The surface covered by this nanobody lay mostly near the C-terminal end of its target, an HTH HARE-type domain-containing protein from Actinomycetota. It took in a short strand, the loop that followed, a residue at the tail of the chain and a proline from an earlier loop.

Target sequence: MSSRVTMTYLEAAVHVLKAAQRPLTTKEITERAIDTGLLTPLGKTPHATMSAALYKAVQREQGIVKLEMPGEIRARRGSVRWALADT

Starting nanobody sequence: QVQLQESGGGLVQAGGSLRLSCAASGRTSSLFAMGWFRQAPGKEREFVAAIYQRVTFSNYADSVKGRFTISRDNAKNTVYLQMNSLKPEDTAVYYCAAALSSFTEDGIDYWGQGTQVTVSS

Predicted complex (target, then binder):
Amino acid sequence: MSSRVTMTYLEAAVHVLKAAQRPLTTKEITERAIDTGLLTPLGKTPHATMSAALYKAVQREQGIVKLEMPGEIRARRGSVRWALADT
Amino acid sequence: QVQLQESGGGLVQAGGSLRLSCAASGRTSSLFAMGWFRQAPGKEREFVAAIYQRVTFSNYADSVKGRFTISRDNAKNTVYLQMNSLKPEDTAVYYCAAALSSFTEDGIDYWGQGTQVTVSS
Repeated sequence: MSSRVTMTYLEAAVHVLKAAQRPLTTKEITERAIDTGLLTPLGKTPHATMSAALYKAVQREQGIVKLEMPGEIRARRGSVRWALADT
Repeated sequence: QVQLQESGGGLVQAGGSLRLSCAASGRTSSLFAMGWFRQAPGKEREFVAAIYQRVTFSNYADSVKGRFTISRDNAKNTVYLQMNSLKPEDTAVYYCAAALSSFTEDGIDYWGQGTQVTVSS
């Protein structure tokens, strides 16, 4: 039994996105979740873990929307942002 | 299939305003996003603005932020682009676009015919 509350990556992402009130990249979500203490990065790849959680949430329709945003040159790296679905 | 019908283009003096409309018909319930691209003579087509079906965020190209506003009337399946403080560099053919999953130029599933906007100095 855990002696403290630990958020899942998805739960942390939802809190970060609610606070930001705008779409964020995987990097921004991960860094804000760590900086605000929502996640303790015990593993070595928190960005990859967050990415997997976000893609899974879209697949499972868990209130996350993936936005593929255009750059000046078509599909640039870092063009993906995540947002909460409205109700 | 979805059909897009644009209107509202024309000639306007710099500093003026225009409102573009794009009416969508057909199987519109599957659309993820609608919005606008533009192509000036001798340039590649570029993103202008997008509105998304499931979020309250609208996206704009940096060159139009603060001057252009995208909005939607869900009852009419129509998207609008209010263009204020127009500049000669806004002169282009404006294309309505609709996407099922990705609002990027390569991800657009449906294009309108284009409407000419000409901004004279």

Residues were numbered sequentially along each chain, not by an antibody scheme. All structures were computed, and the effect of each swap was inferred from a predicted interface rather than measured.

At the start, the binder's CDR1 and CDR2 lay against target V65 and L67 in the strand, with CDR2 also reaching P23, M69 and D86. Binder F47, in the framework, met target P70, while CDR3 engaged target E68 and R74. Each design was built on the current lead and compared with it, beginning with the starting nanobody.

The first swap was F103M in CDR3, where the phenylalanine only grazed target E68 and P70. This design was predicted to bind more tightly and became the current lead. The methionine made only light contact itself, with target P70 and G71, and binder F57 lost its contact with target M69. A flexible side chain may have fitted beside the target loop more easily than a rigid ring, but the contacts did not explain the gain.

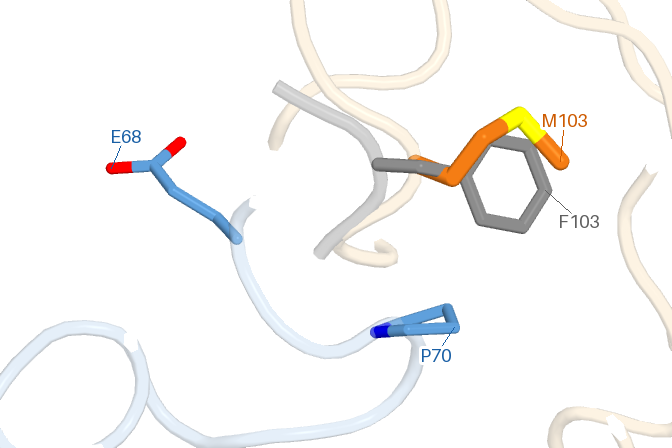
F103M beside target E68 and P70, with the old side chain in gray, the new one in orange and target residues in blue. Each close-up shows one of several predicted models, with close polar atoms joined by dashes; only those that persist from model to model count as bonds in the text.

D106E lengthened a CDR3 aspartate that formed a salt bridge with target R74. Predicted binding was reduced. The glutamate found no steady partner, although binder F57 regained target M69. Since the charge was the same, the extra methylene probably put the carboxylate in a poorer position to meet the arginine.

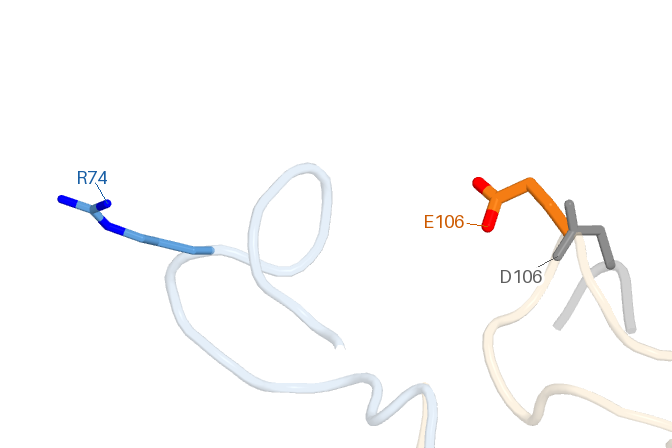
D106E shown with target R74.

S102R replaced a CDR3 serine that was hydrogen-bonded to target E68. The design scored below the current lead. The arginine did lie against E68 and form a salt bridge with it, and binder F57 again touched target M69. A plausible reading was that the site suited a short hydrogen-bonding group, and that pairing opposite charges did not repay the cost of fitting in a long side chain.

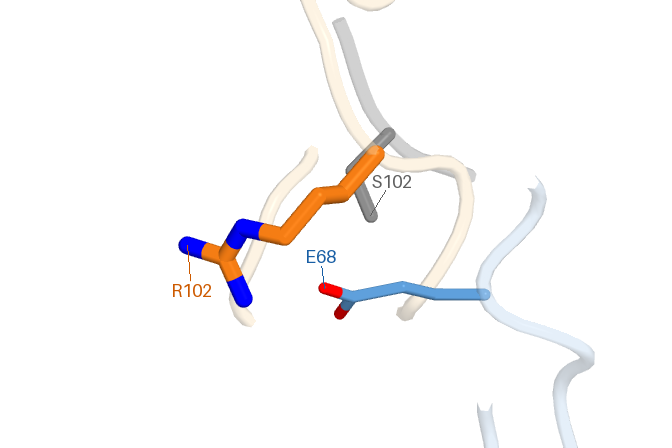
S102R shown with target E68.

S102G removed the side chain of that same serine, and with it the hydroxyl available to target E68. The swap was expected to hurt. The binder could no longer be placed on the target with confidence, so there were no reliable new contacts to read. Loss of the hydrogen bond, perhaps together with a more flexible CDR3, was the likely cause.

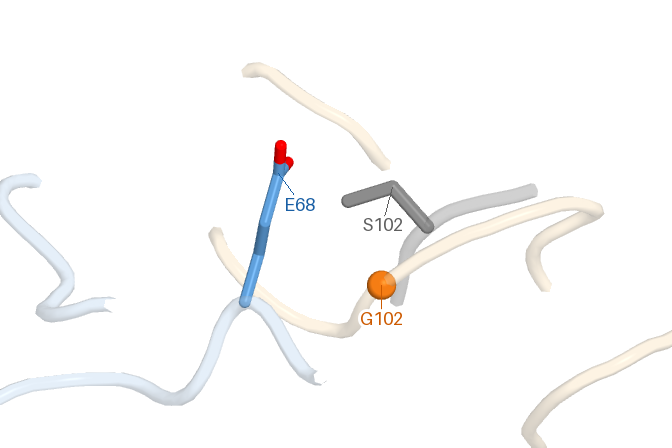
S102G shown with target E68.

In CDR2, F57L exchanged the ring resting on target P23 for a branched aliphatic group. Predicted binding was essentially unchanged, and the swap was not kept. Leucine still covered P23, while binder T56 gained a hydrogen bond to target D86 and binder E105 settled against target G71. The proline appeared not to need an aromatic partner.

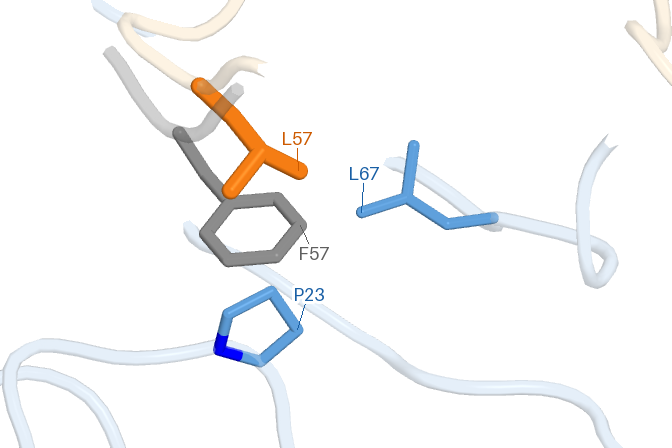
F57L near target P23 and L67.

Y52I altered the CDR2 tyrosine that lay against target L67. Predicted affinity decreased sharply, and no dependable binding arrangement emerged. Isoleucine is hydrophobic and might seem a natural partner for leucine, but it is shorter than tyrosine, branches close to the backbone and lacks a hydroxyl. The reach and flat face of the ring may have been what this site needed.

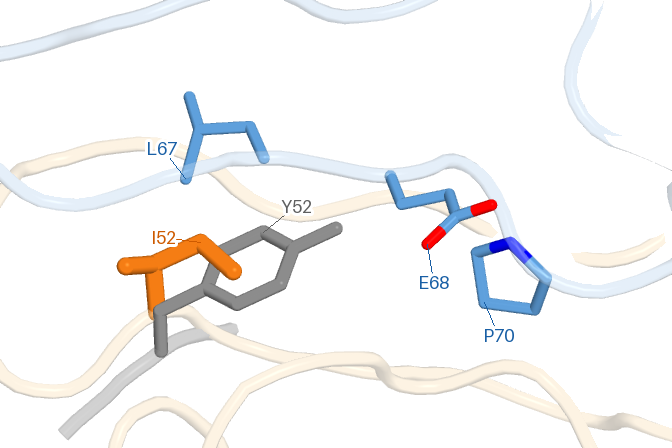
Y52I near target L67, E68 and P70.

D106N turned the aspartate paired with target R74 into a neutral amide of nearly the same shape. This design was predicted to bind more weakly, and its position on the target became uncertain. Glutamate had kept the charge and changed the length, whereas asparagine kept the length and removed the charge. Together they suggested that both properties of the aspartate mattered.

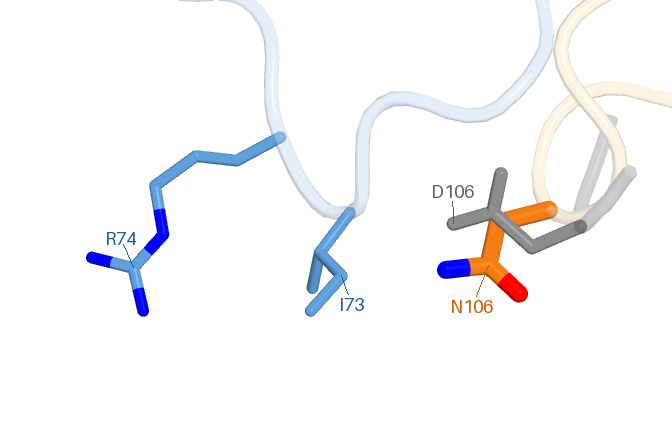
D106N near target I73 and R74.

E105L changed the neighboring CDR3 glutamate. It had formed a salt bridge with target R74 in the starting model, but in the current lead it merely brushed target G71. Predicted binding was improved, and the swap was carried forward alongside F103M. Leucine sat against G71, its backbone formed a hydrogen bond with the backbone of target E72, and binder T104 regained contact with target E68. Removing a poorly paired negative charge near the acidic E72 may have let the two backbones approach each other.

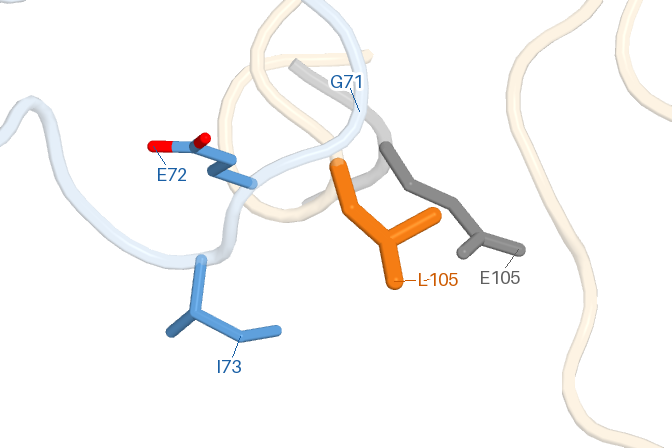
E105L beside target G71, E72 and I73.

R54K substituted one basic residue for another in CDR2. The arginine leaned on target V65 and made a backbone-to-backbone hydrogen bond with target D86. The design scored about level with the current lead, so arginine stayed. Lysine lost the V65 contact but preserved the hydrogen bond, suggesting that this side chain's contact with the valine contributed little.

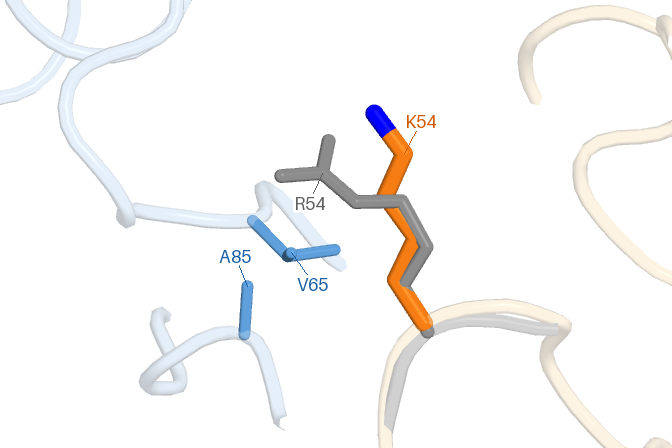
R54K near target V65 and A85.

F57Y added a hydroxyl to the CDR2 ring that covered target P23. The swap was expected neither to help nor to hurt, and it was set aside. Tyrosine kept P23 and also reached target L67. With phenylalanine, leucine and tyrosine all faring alike, the position seemed to accept a range of sizeable, largely nonpolar side chains.

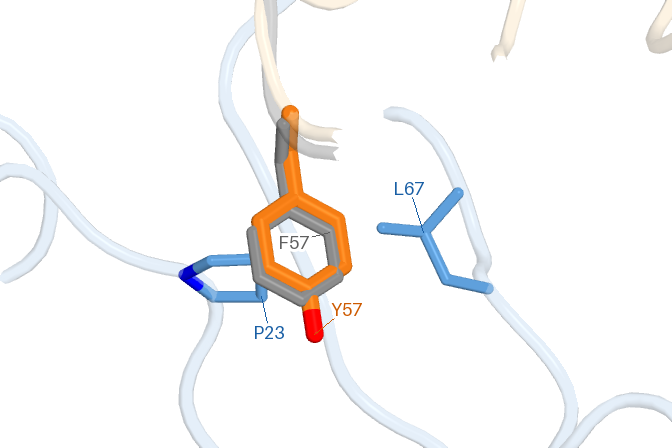
F57Y near target P23 and L67.

In CDR1, F32D put a small acid in place of a phenylalanine that, in the current lead, rested against target V65. Predicted affinity decreased. The aspartate held no lasting contact with the target, and the contacts gained between binder T56 and target D86, and between binder F57 and target L67, did not compensate. A carboxylate is costly to strip of water and was probably a poor cover for this nonpolar part of the strand.

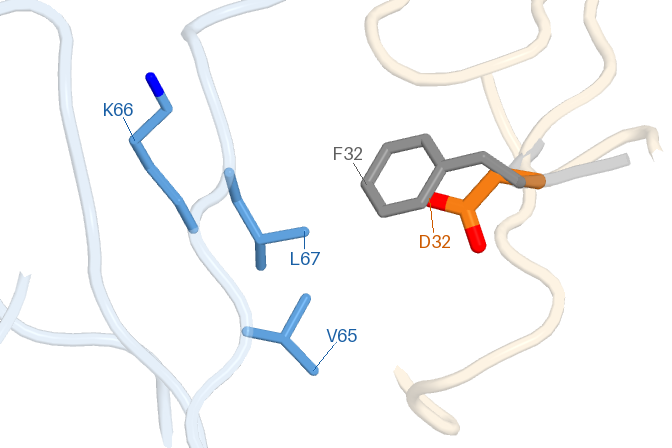
F32D near target V65, K66 and L67.

N59D introduced a negative charge in CDR2, at an asparagine that had started beside target M69 and now touched target P70. Predicted affinity increased, and this design, F103M/E105L/N59D, became the current lead. The aspartate kept the P70 contact and added a salt bridge with target R81, a strand residue. Because asparagine and aspartate are so close in shape, the new charge pair was the likely source of the gain.

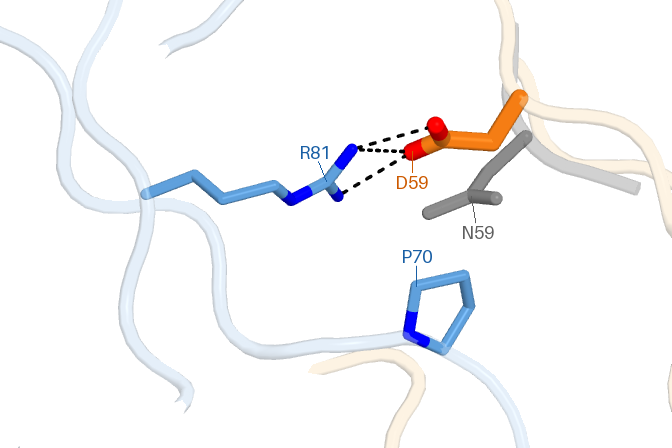
N59D beside target P70 and R81.

L105F enlarged the CDR3 leucine, which by now touched target G71 and I73 and was still bonded through its backbone to target E72. Predicted binding stayed about the same, and leucine was retained. Phenylalanine kept the G71 contact and the backbone hydrogen bond but lost I73, while binder S101 gained a hydrogen bond to target R74. The extra bulk appeared to be tolerated without offering any advantage.

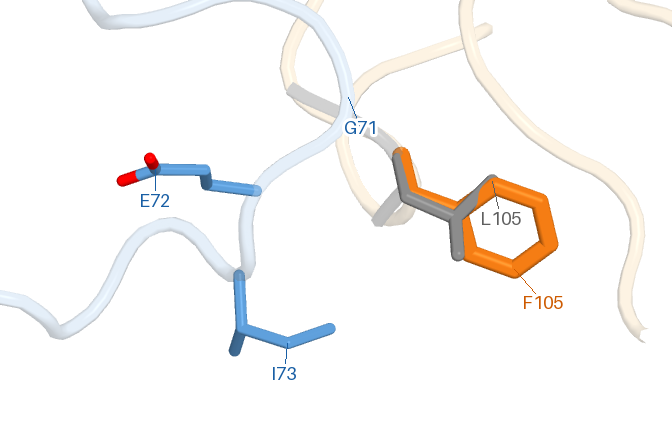
L105F beside target G71, E72 and I73.

D59S shortened and neutralized the CDR2 aspartate that touched target P70 and paired with target R81. The design scored far below the current lead. Serine made no salt bridge and only skimmed the proline. Aspartate had offered both charge and enough reach to meet P70, asparagine only the reach, and serine apparently neither, which could account for the size of the drop.

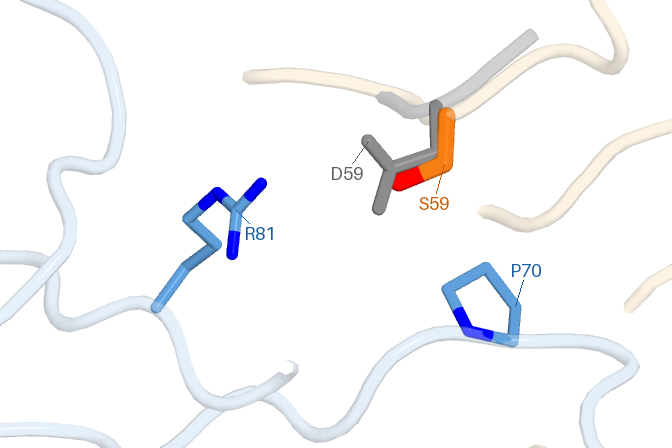
D59S beside target P70 and R81.

L105S placed a small polar residue where leucine met target G71 and I73 and shared a backbone hydrogen bond with target E72. Predicted affinity hardly moved, and the current lead stood. Serine gave up I73 but kept G71 and the backbone bond, and binder T104 came to rest against E72. Three very different neutral side chains had now performed alike here. The earlier gain from E105L therefore probably owed more to shedding the glutamate and pairing the backbones than to hydrophobic contact.

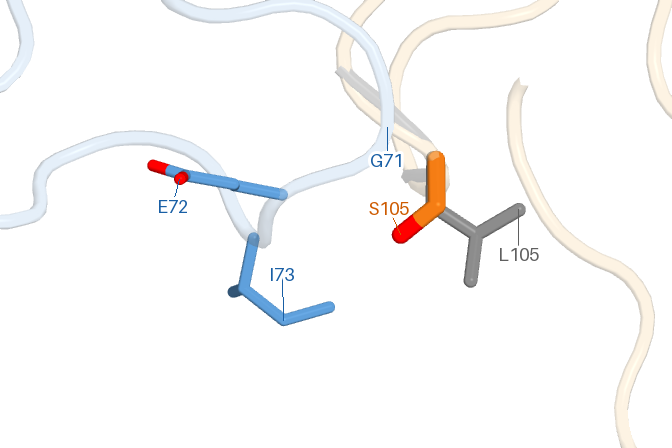
L105S beside target G71, E72 and I73.

Y52I was then made in a lead that also carried E105L and N59D, where the tyrosine still lay against target L67. The design was predicted to bind much more weakly. As before, the binder could not be positioned with any certainty. The interactions gained elsewhere did not seem able to stand in for the tyrosine, which supported its role as an anchor on the strand.

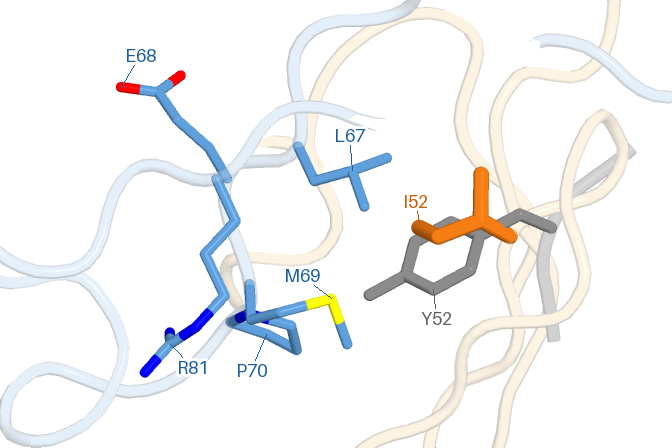
Y52I near target L67, E68, M69, P70 and R81.

S102Y put a large aromatic residue at the CDR3 serine that was hydrogen-bonded to target E68. Predicted binding was greatly reduced, and no trustworthy model of the complex was obtained. Tyrosine also carries a hydroxyl, but holds it much farther from the backbone on a rigid ring. Taken with the arginine and glycine results, this suggested a confined site that needed a hydrogen-bond donor at short range.

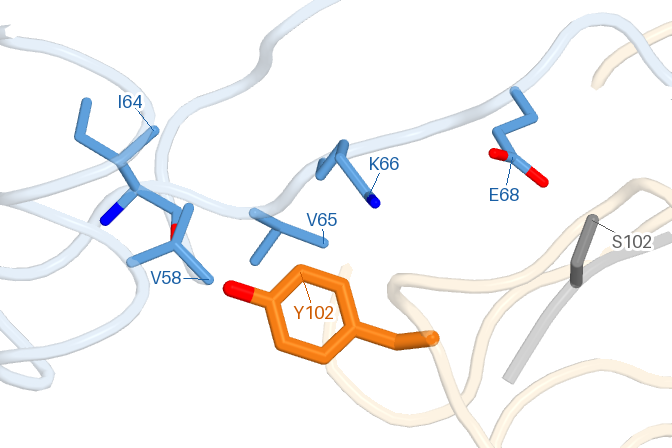
S102Y laid onto the earlier design's pose, near target V58, I64, V65, K66 and E68.

The best design overall was F103M/E105L/N59D. It was predicted to bind much more tightly than the starting nanobody, although its interface was modelled with only moderate confidence.

Final nanobody sequence: QVQLQESGGGLVQAGGSLRLSCAASGRTSSLFAMGWFRQAPGKEREFVAAIYQRVTFSDYADSVKGRFTISRDNAKNTVYLQMNSLKPEDTAVYYCAAALSSMTLDGIDYWGQGTQVTVSS

In that model, CDR3 ran along the target loop. Binder M103 lay against target P70 and made a backbone hydrogen bond with G71, next to the one between binder L105 and target E72. Binder F37 and F47, both in the framework, also met G71. Binder D106 now touched target I73 and was hydrogen-bonded to the backbone of R74, so its earlier salt bridge was not a constant feature.

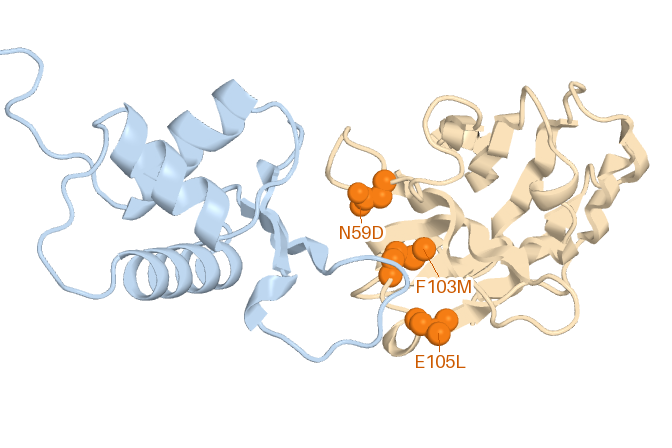
The whole final complex, with the target in pale blue, the binder in pale orange and the side chains that differ from the start as orange spheres.

For this target, the predictions favored aromatic cover over the nonpolar strand residues V65 and L67, supplied by binder F32 and Y52. They favored a short hydroxyl side chain at binder position 102 for target E68, and aspartates at binder positions 59 and 106 for target R81 and the R74 region, respectively. Along the target loop from P70 to I73, they favored close backbone pairing, with methionine preferred to phenylalanine at binder position 103 and a neutral residue, small or large, at 105. There was also latitude at binder position 57, where leucine or either ring tested could cover target P23, and at 54, where lysine served as well as arginine.

The changes to avoid, by the same predictions, were an acid at binder position 32 or 105, isoleucine in place of Y52, removal or enlargement of the S102 side chain, loss of charge at 59 or 106, and a longer acid at 106. Even chemically conservative swaps were expected to hurt when they disturbed the reach or charge that a particular site seemed to need.